Interviewer: The target is an anti-sigma factor antagonist from Mycobacteriaceae.

Target sequence: MIPQRDDHTLVLQVTGDLDVLTAPTLATHLDIGLTGGPSVLIVDLTEVDFLSSAGISVLVETHRLTERADISLRVVADSPATSRPIRLMNVDEIIDLYPSMDEALRGR

Starting nanobody, numbered sequentially along the chain: QVQLQESGGGLVQPGGSLRLSCAASGTDWLHNIHGWYRQAPGKERELVASIEESHMYFYAESVEGRFTISRDNVKNTLYLQMNSLKPEDTAMYYCRDSNTISWGQGTQVTVSS

Here is the predicted structure of the unmutated complex.
């Protein structure tokens, strides 16, 4: 029997601050998510209080990795602390942002 | 080197519950990211849930609201509480931390319809 990849969605829930001190932990978690075999990886930033450029850089690198792995990366962000800095850095041009978990689950 | 031993699997009816345990031996427990994975026949191994000492949690959408991952840092034990079990949860379940290179034996969960 040959194992086949199933459609399944992994969700990473993040709370608190994503800054230079916590961005490495985010990167480690996203590496774990990539090896977990999903077809969709959702990063839920709903409870994030602060998102620095260090955190955004991790998301950008993760996007490049998910594209090579044929994994759909979706980010839930709809707050001044999260979606605004992402849009100011024009990262929303390459990363799919969703205003809610319901919309992220449906995808595009 | 950390060694992990899974236990707690079994045969259960749909709607039932099981609690899986993963006992660790080793010195670096608190700083590791721990996860539960499962593999059903004919499918790839998939991450079910993970936990770390901070405020980041993975879960598979398919188990949301039904499975709860936790750990006891005094006993160096990782748990997976599985409620409202469905036949599609039938799989071999494995625990792993961020430093484990190989998979263990796993513990079988069978949910018969």
């Amino acid at each position: 029997m040959i194992p086949q990849r199933d459609d399944h969605t992994l969700v990473l829930q993040v709370t608190g601050d994503l800054d230079v001190l916590t961005a490495p932990t985010l990167a480690t978690h996203l590496d774990i998510g990539l090896t977990g075999g999903p077809s969709v990886l959702i990063v839920d930033l709903t409870e994030v209080d602060f998102l620095s450029s260090a955190g955004i850089s991790v998301l950008v690198e993760t996007h490049r990795l998910t594209e090579r792995a044929d994994i759909s990366l979706r980010v839930v962000a709809d707050s001044p602390a999260t979606s605004r800095p992402i849009r100011l850095m024009n990262v929303d041009e390459i990363i799919d942002l969703y205003p809610s978990m319901d919309e992220a689950l449906r995808g595009r | 080197q950390v060694q992990l031993q899974e236990s707690g699997g079994g045969l259960v009816q749909p709607g039932g519950s099981l609690r899986l345990s993963c006992a660790a031996s080793g010195t670096d427990w608190l700083h590791n990211i721990h996860g539960w994975y499962r593999q059903a026949p004919g499918k790839e191994r998939e991450l079910v849930a993970s936990i770390e000492e901070s405020h980041m949690y993975f879960y598979a959408e398919s188990v949301e609201g039904r499975f709860t991952i936790s750990r006891d840092n005094v006993k160096n034990t990782l748990y997976l509480q599985m409620n409202s079990l469905k036949p599609e949860d039938t799989a071999m379940y494995y625990c792993r931390d961020s430093n484990t290179i190989s998979w263990g034996q796993g513990t079988q969960v069978t949910v018969s319809s």

All structures and binding outcomes here are computed predictions, not assay results.

Is the E52S variant predicted to bind more strongly than the starting design?

Designer: Yes, more strongly, and it becomes the parent. In the binder's CDR2, Glu52 rests against Thr25 and His29 of a target helix, whereas serine only grazes them. A long, charged side chain may sit poorly there.

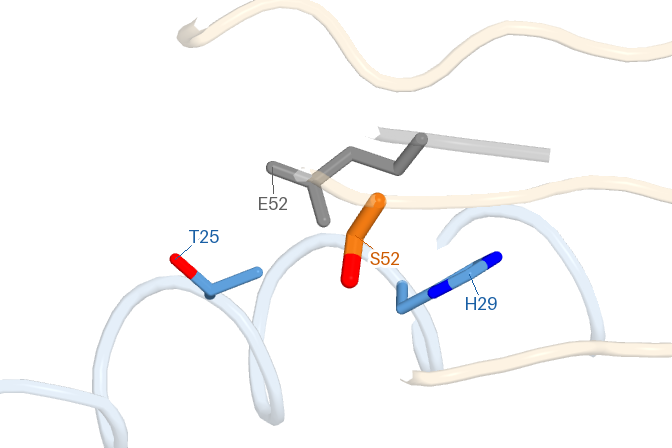
E52S beside target Thr25 and His29, with the old side chain gray, the new one orange and target residues blue. Throughout, dashed lines are the polar contacts of just the one model drawn; the description keeps to bonds found in a majority of the models.

Interviewer: Do S54E and F58L together improve predicted affinity?

Designer: Yes, predicted affinity improves greatly, and both CDR2 changes carry forward. Binder Glu54 reaches target Thr22 as well as Thr25. Binder Phe58 touches a broad, largely nonpolar patch between the target's strand and helix, while leucine keeps only Leu12 and His29. The smaller side chain may fit more comfortably, but neither change can take the credit alone.

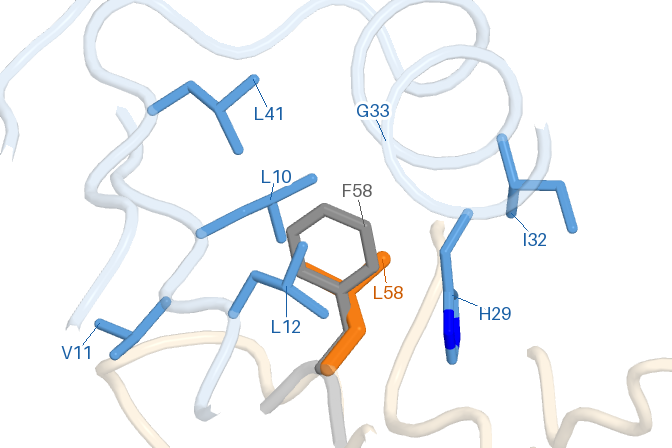
F58L among target Leu10, Leu12, His29 and Gly33.

Interviewer: Is M56N a gain, a loss or neutral for modelled binding?

Designer: Neutral, so the parent stays. Binder Met56 lies against target Val14, Thr25 and Leu26. Asparagine keeps Val14 and hydrogen-bonds to the target's Thr15 backbone, while binder His55 loses its backbone pairing there. These shifts may cancel out.

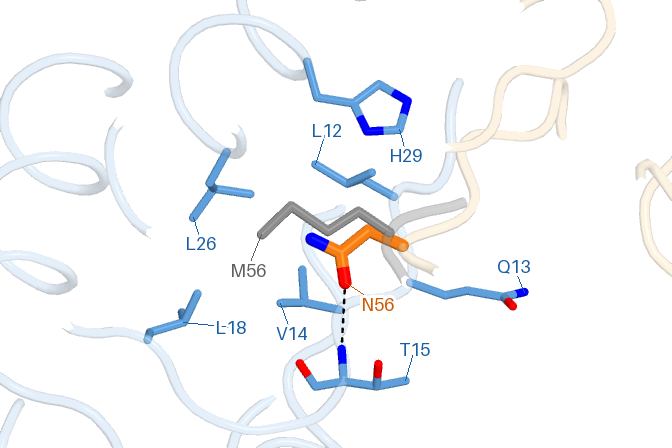
M56N near target Val14, Thr15 and Leu26.

Interviewer: With L58H and Y59H, would predicted binding suffer?

Designer: Yes, severely. In the parent, Leu58 contacts target Leu12 and His29, and Tyr59 pairs its backbone with target Val11. The variant has no reliable placement on the target, so contacts cannot show which change is responsible.

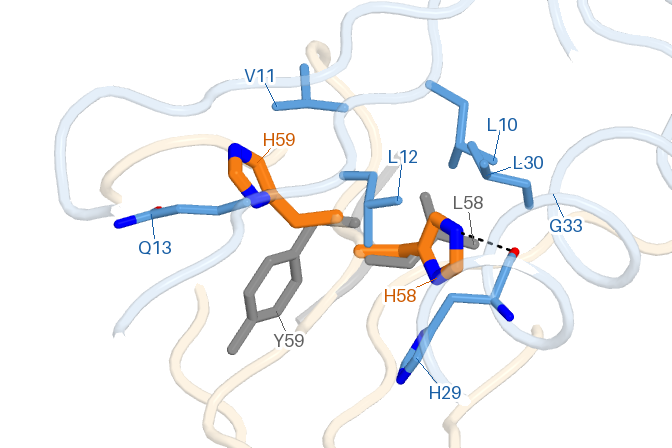
L58H and Y59H with target Val11, Leu12, Gln13 and His29.

Interviewer: Is L58Y expected to bind more strongly than the parent?

Designer: No, far more weakly. Leucine's fit against target Leu12 and His29 gives way to an uncertain binding arrangement. A bulky ring with a polar hydroxyl probably suits this patch poorly.

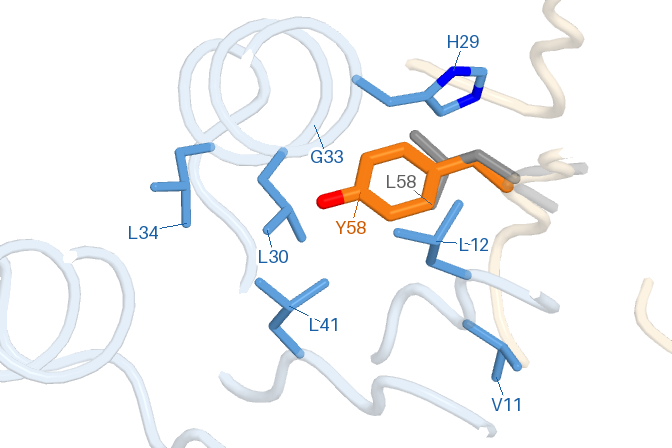
L58Y with target Leu12, His29, Gly33 and Leu41.

Interviewer: Does pairing I33Q with L58W improve computed affinity?

Designer: No, computed affinity drops sharply. Binder Ile33, in CDR1, leans on target Thr28, His29 and Ile32, while glutamine merely brushes Ile32. Binder Trp58 touches more of the target than leucine does, but binder Ser50 loses its hydrogen bond to target His29. Lost helix packing, crowding by the ring, or both could be responsible.

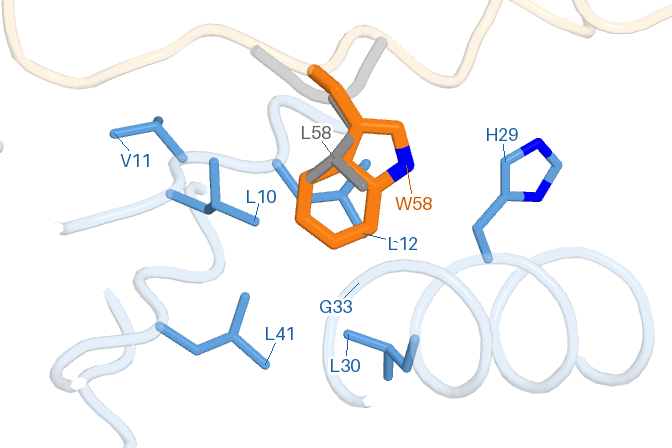
L58W among target Leu10, Leu12, His29 and Leu41.

Interviewer: How would you label Y59W for predicted binding: gain, loss or neutral?

Designer: Neutral, and the parent keeps Tyr59. Tryptophan preserves the backbone hydrogen bond to target Val11 and adds packing against Val11 and Gln13, but the binder's framework Glu64 loses its contacts with both. That looks like an even trade.

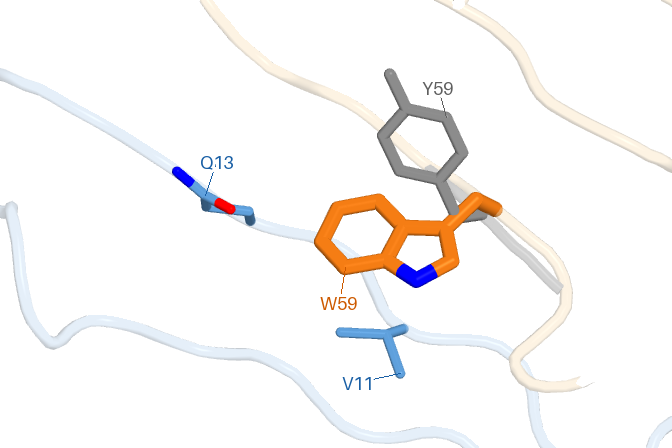
Y59W beside target Val11 and Gln13.

Interviewer: Would S52N hurt modelled binding?

Designer: No, it is predicted to hold steady, and Ser52 stays. Asparagine sits more snugly against target Thr25 and His29 and hydrogen-bonds to the latter. Perhaps offsetting this, binder His55 loses its backbone pairing with target Thr15, and binder Met56 leaves target Thr25.

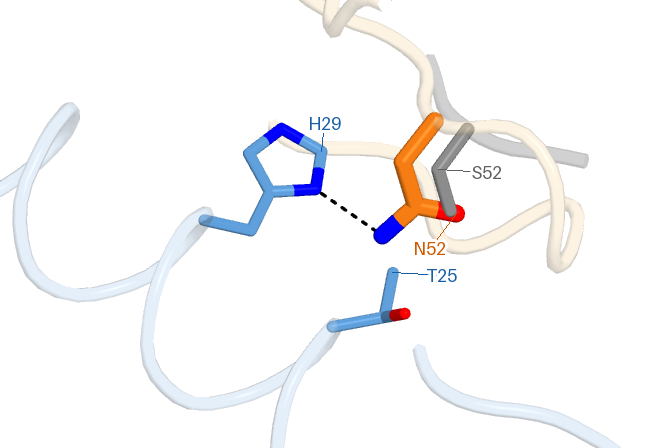
S52N beside target Thr25 and His29.

Interviewer: Is the variant with H55L and L58A a stronger predicted binder?

Designer: No, weaker. Binder position 55 bonds to target Thr15 through its backbone, and leucine preserves that. Binder Ala58 touches target Leu10 and Leu12 but no longer His29. Alanine may be too short to bridge strand and helix, though the two changes aren't separated.

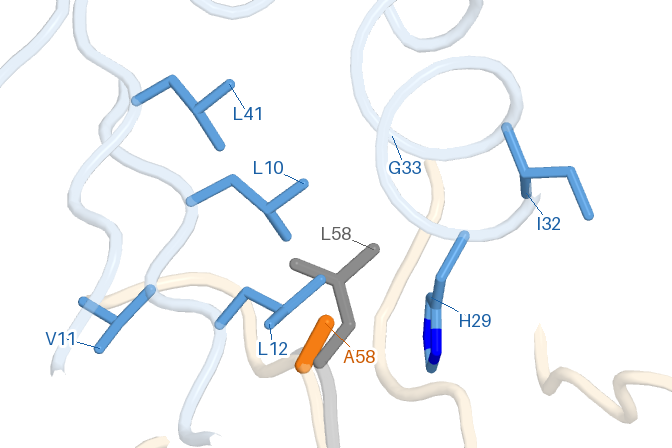
L58A with target Leu10, Leu12 and His29.

Interviewer: Tell me whether S50N with S52Y improves expected affinity.

Designer: No, expected affinity falls steeply. The parent's Ser50 hydrogen-bonds to target His29, with Ser52 close by. Larger side chains might crowd that histidine, but the variant has no dependable bound structure to confirm it.

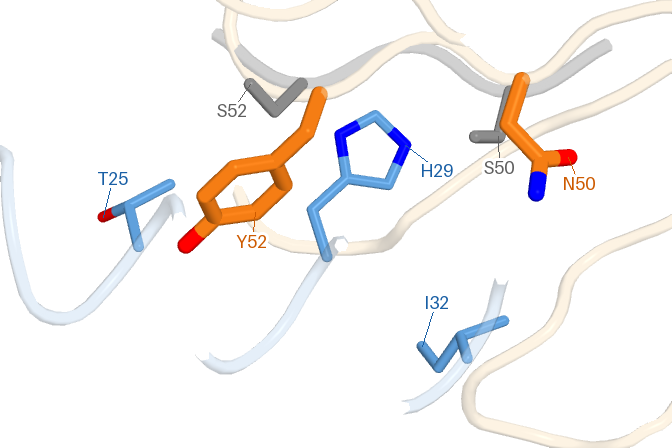
S50N and S52Y with target Thr25, His29 and Ile32.

Interviewer: Is L58D a predicted gain, loss or neutral change?

Designer: A large loss. Aspartate still touches target Leu12 and His29, and even adds a hydrogen bond to His29. The cost of partly burying a charge among nonpolar residues probably outweighs that bond.

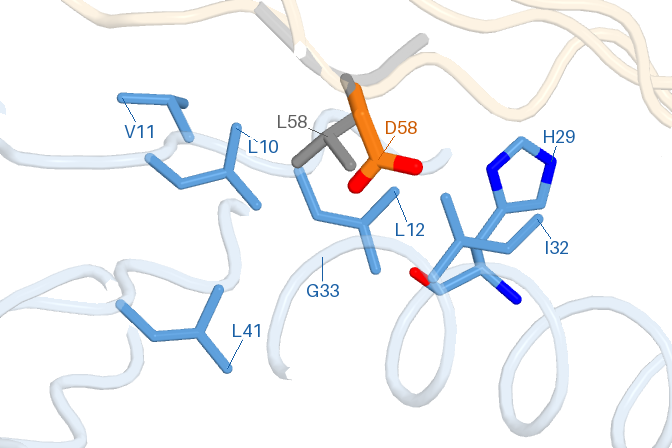
L58D among target Leu10, Leu12, His29 and Ile32.

Interviewer: If I33S and I51H were made, would computed binding suffer?

Designer: Yes, it would. Serine at binder position 33 only skims target Thr28, His29 and Ile32, where isoleucine makes close contact. Binder position 51 hardly meets target His29 either way. Lost helix packing is a plausible cause, although His51 could also disturb the nanobody itself.

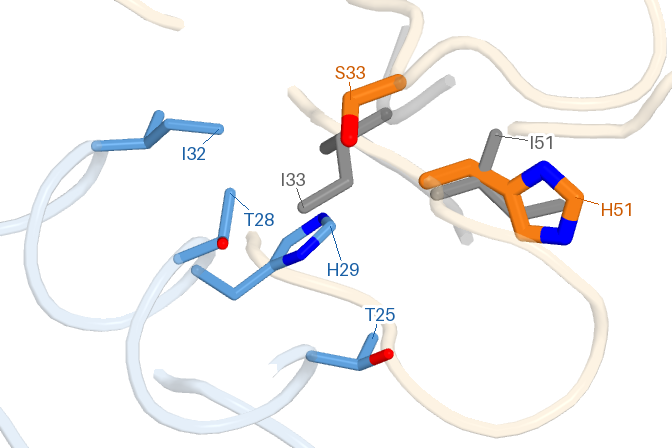
I33S and I51H with target Thr28, His29 and Ile32.

Interviewer: Is S50K modelled as stronger than the parent?

Designer: No, far weaker. Serine nestles against target His29 and hydrogen-bonds to it, while the lysine variant cannot be placed with confidence. There may be no room for a long, charged side chain.

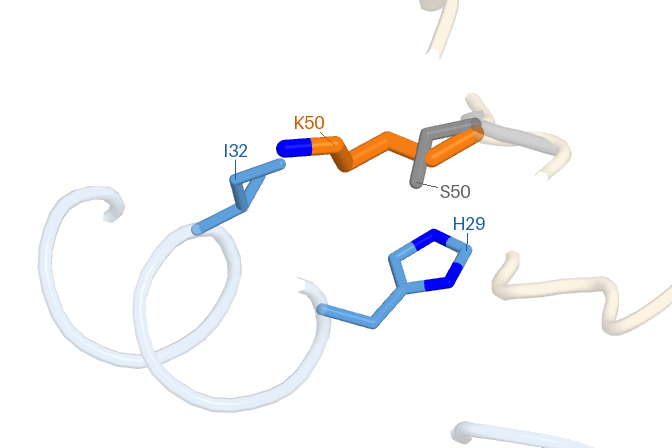
S50K laid onto the parent's pose, beside target His29 and Ile32.

Interviewer: Does L58N raise predicted affinity?

Designer: No, it drops a great deal. Asparagine contacts target Leu10 and Leu12, and replaces leucine's packing against His29 with hydrogen bonds. Since it is close to leucine in size, this suggests the position needs nonpolar character too.

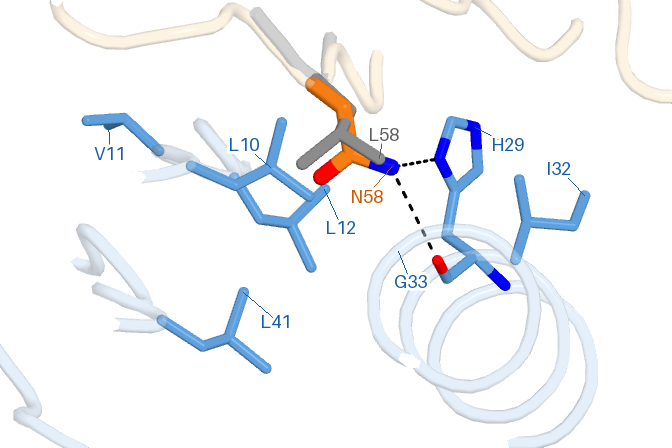
L58N among target Leu10, Leu12 and His29.

Interviewer: Gain, loss or neutral: what is predicted for I51V?

Designer: Neutral, so the parent keeps Ile51. Both side chains scarcely reach target His29, so trimming this CDR2 residue probably matters little to the interface.

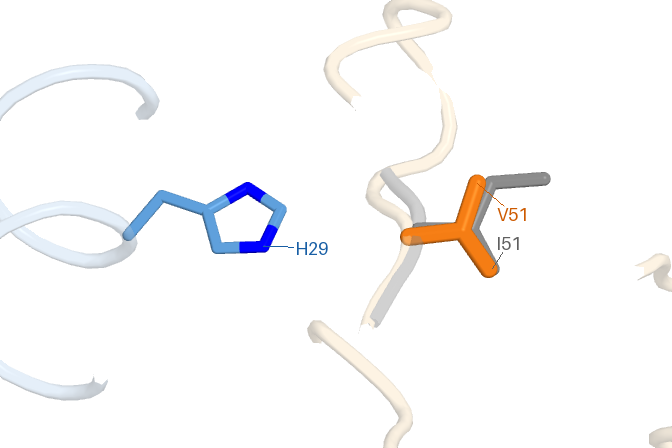
I51V near target His29.

Interviewer: Would expected binding suffer with S50N and L58P?

Designer: Yes, heavily. Both parent residues touch target His29, and no trustworthy complex emerges for the variant. Proline could distort the binder's strand, and asparagine could crowd the histidine, but neither effect is isolated.

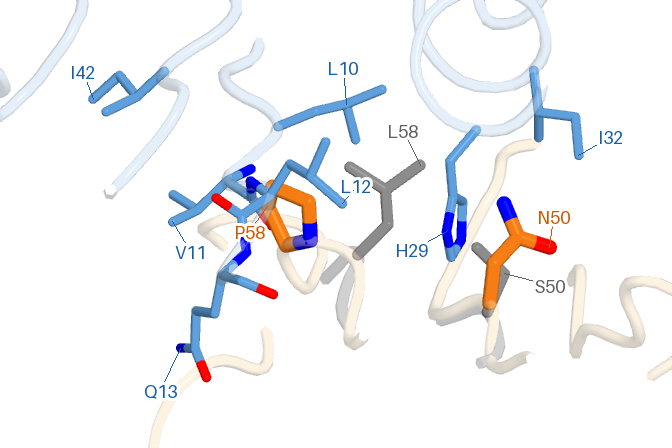
L58P and S50N laid onto the parent's pose, with target Leu10, Leu12 and His29.

Interviewer: Is H34M a stronger predicted binder than the parent?

Designer: Yes, stronger, and the change is kept. Neither histidine nor methionine at this CDR1 position makes lasting contact with the target, so the contacts don't explain the gain.

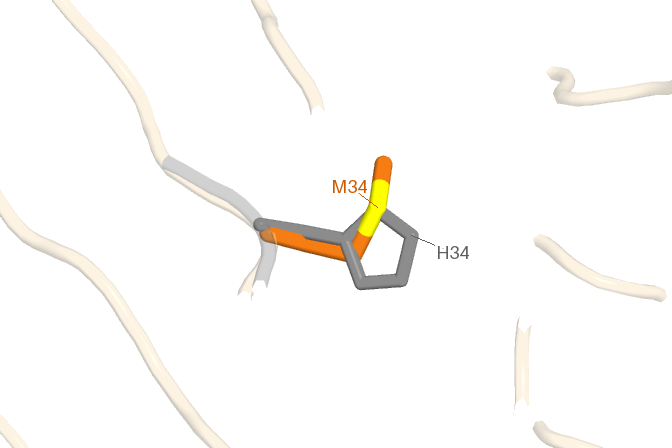
H34M, with no target residue close enough to be drawn.

Interviewer: Which design is best overall?

Designer: The one carrying H34M, E52S, S54E and F58L. It is predicted to bind far better than the start, with a confidently modelled interface.

Final sequence: QVQLQESGGGLVQPGGSLRLSCAASGTDWLHNIMGWYRQAPGKERELVASISEEHMYLYAESVEGRFTISRDNVKNTLYLQMNSLKPEDTAMYYCRDSNTISWGQGTQVTVSS

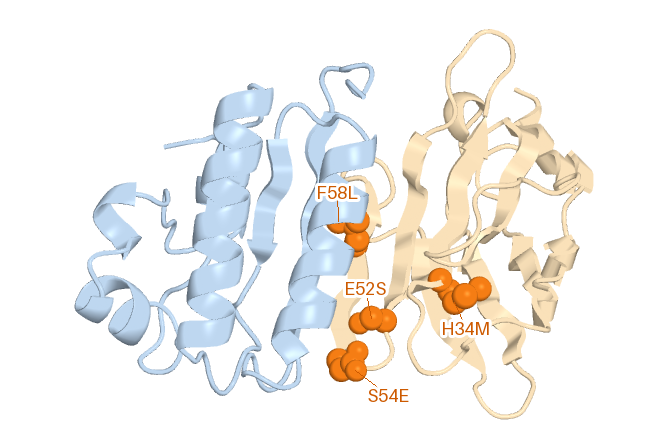
The final complex, with the target pale blue, the binder pale orange and side chains that differ from the start as orange spheres.

Interviewer: What does this target want from a binder?

Designer: The predictions favor backbone pairing along its exposed strand: binder His55, Tyr57, Tyr59 and Glu61 meet target Thr15, Gln13, Val11 and Thr9, respectively. Beside that, they favor a medium-sized nonpolar residue at binder position 58, where leucine spans target Leu10, Leu12 and His29.

Along the target helix, the favored binder has nonpolar Ile33, a small Ser50 bonded to target His29, and Glu54 bonded to target Thr25. Serine or asparagine is preferred to glutamate at binder position 52, and methionine to histidine at 34. The binder also tolerates Val51, Asn56 or Trp59.

The predictions argue against tyrosine, aspartate or asparagine at binder position 58 and lysine at 50, and less directly against polar replacements for Ile33. Extra contacts or hydrogen bonds alone do not guarantee better predicted binding.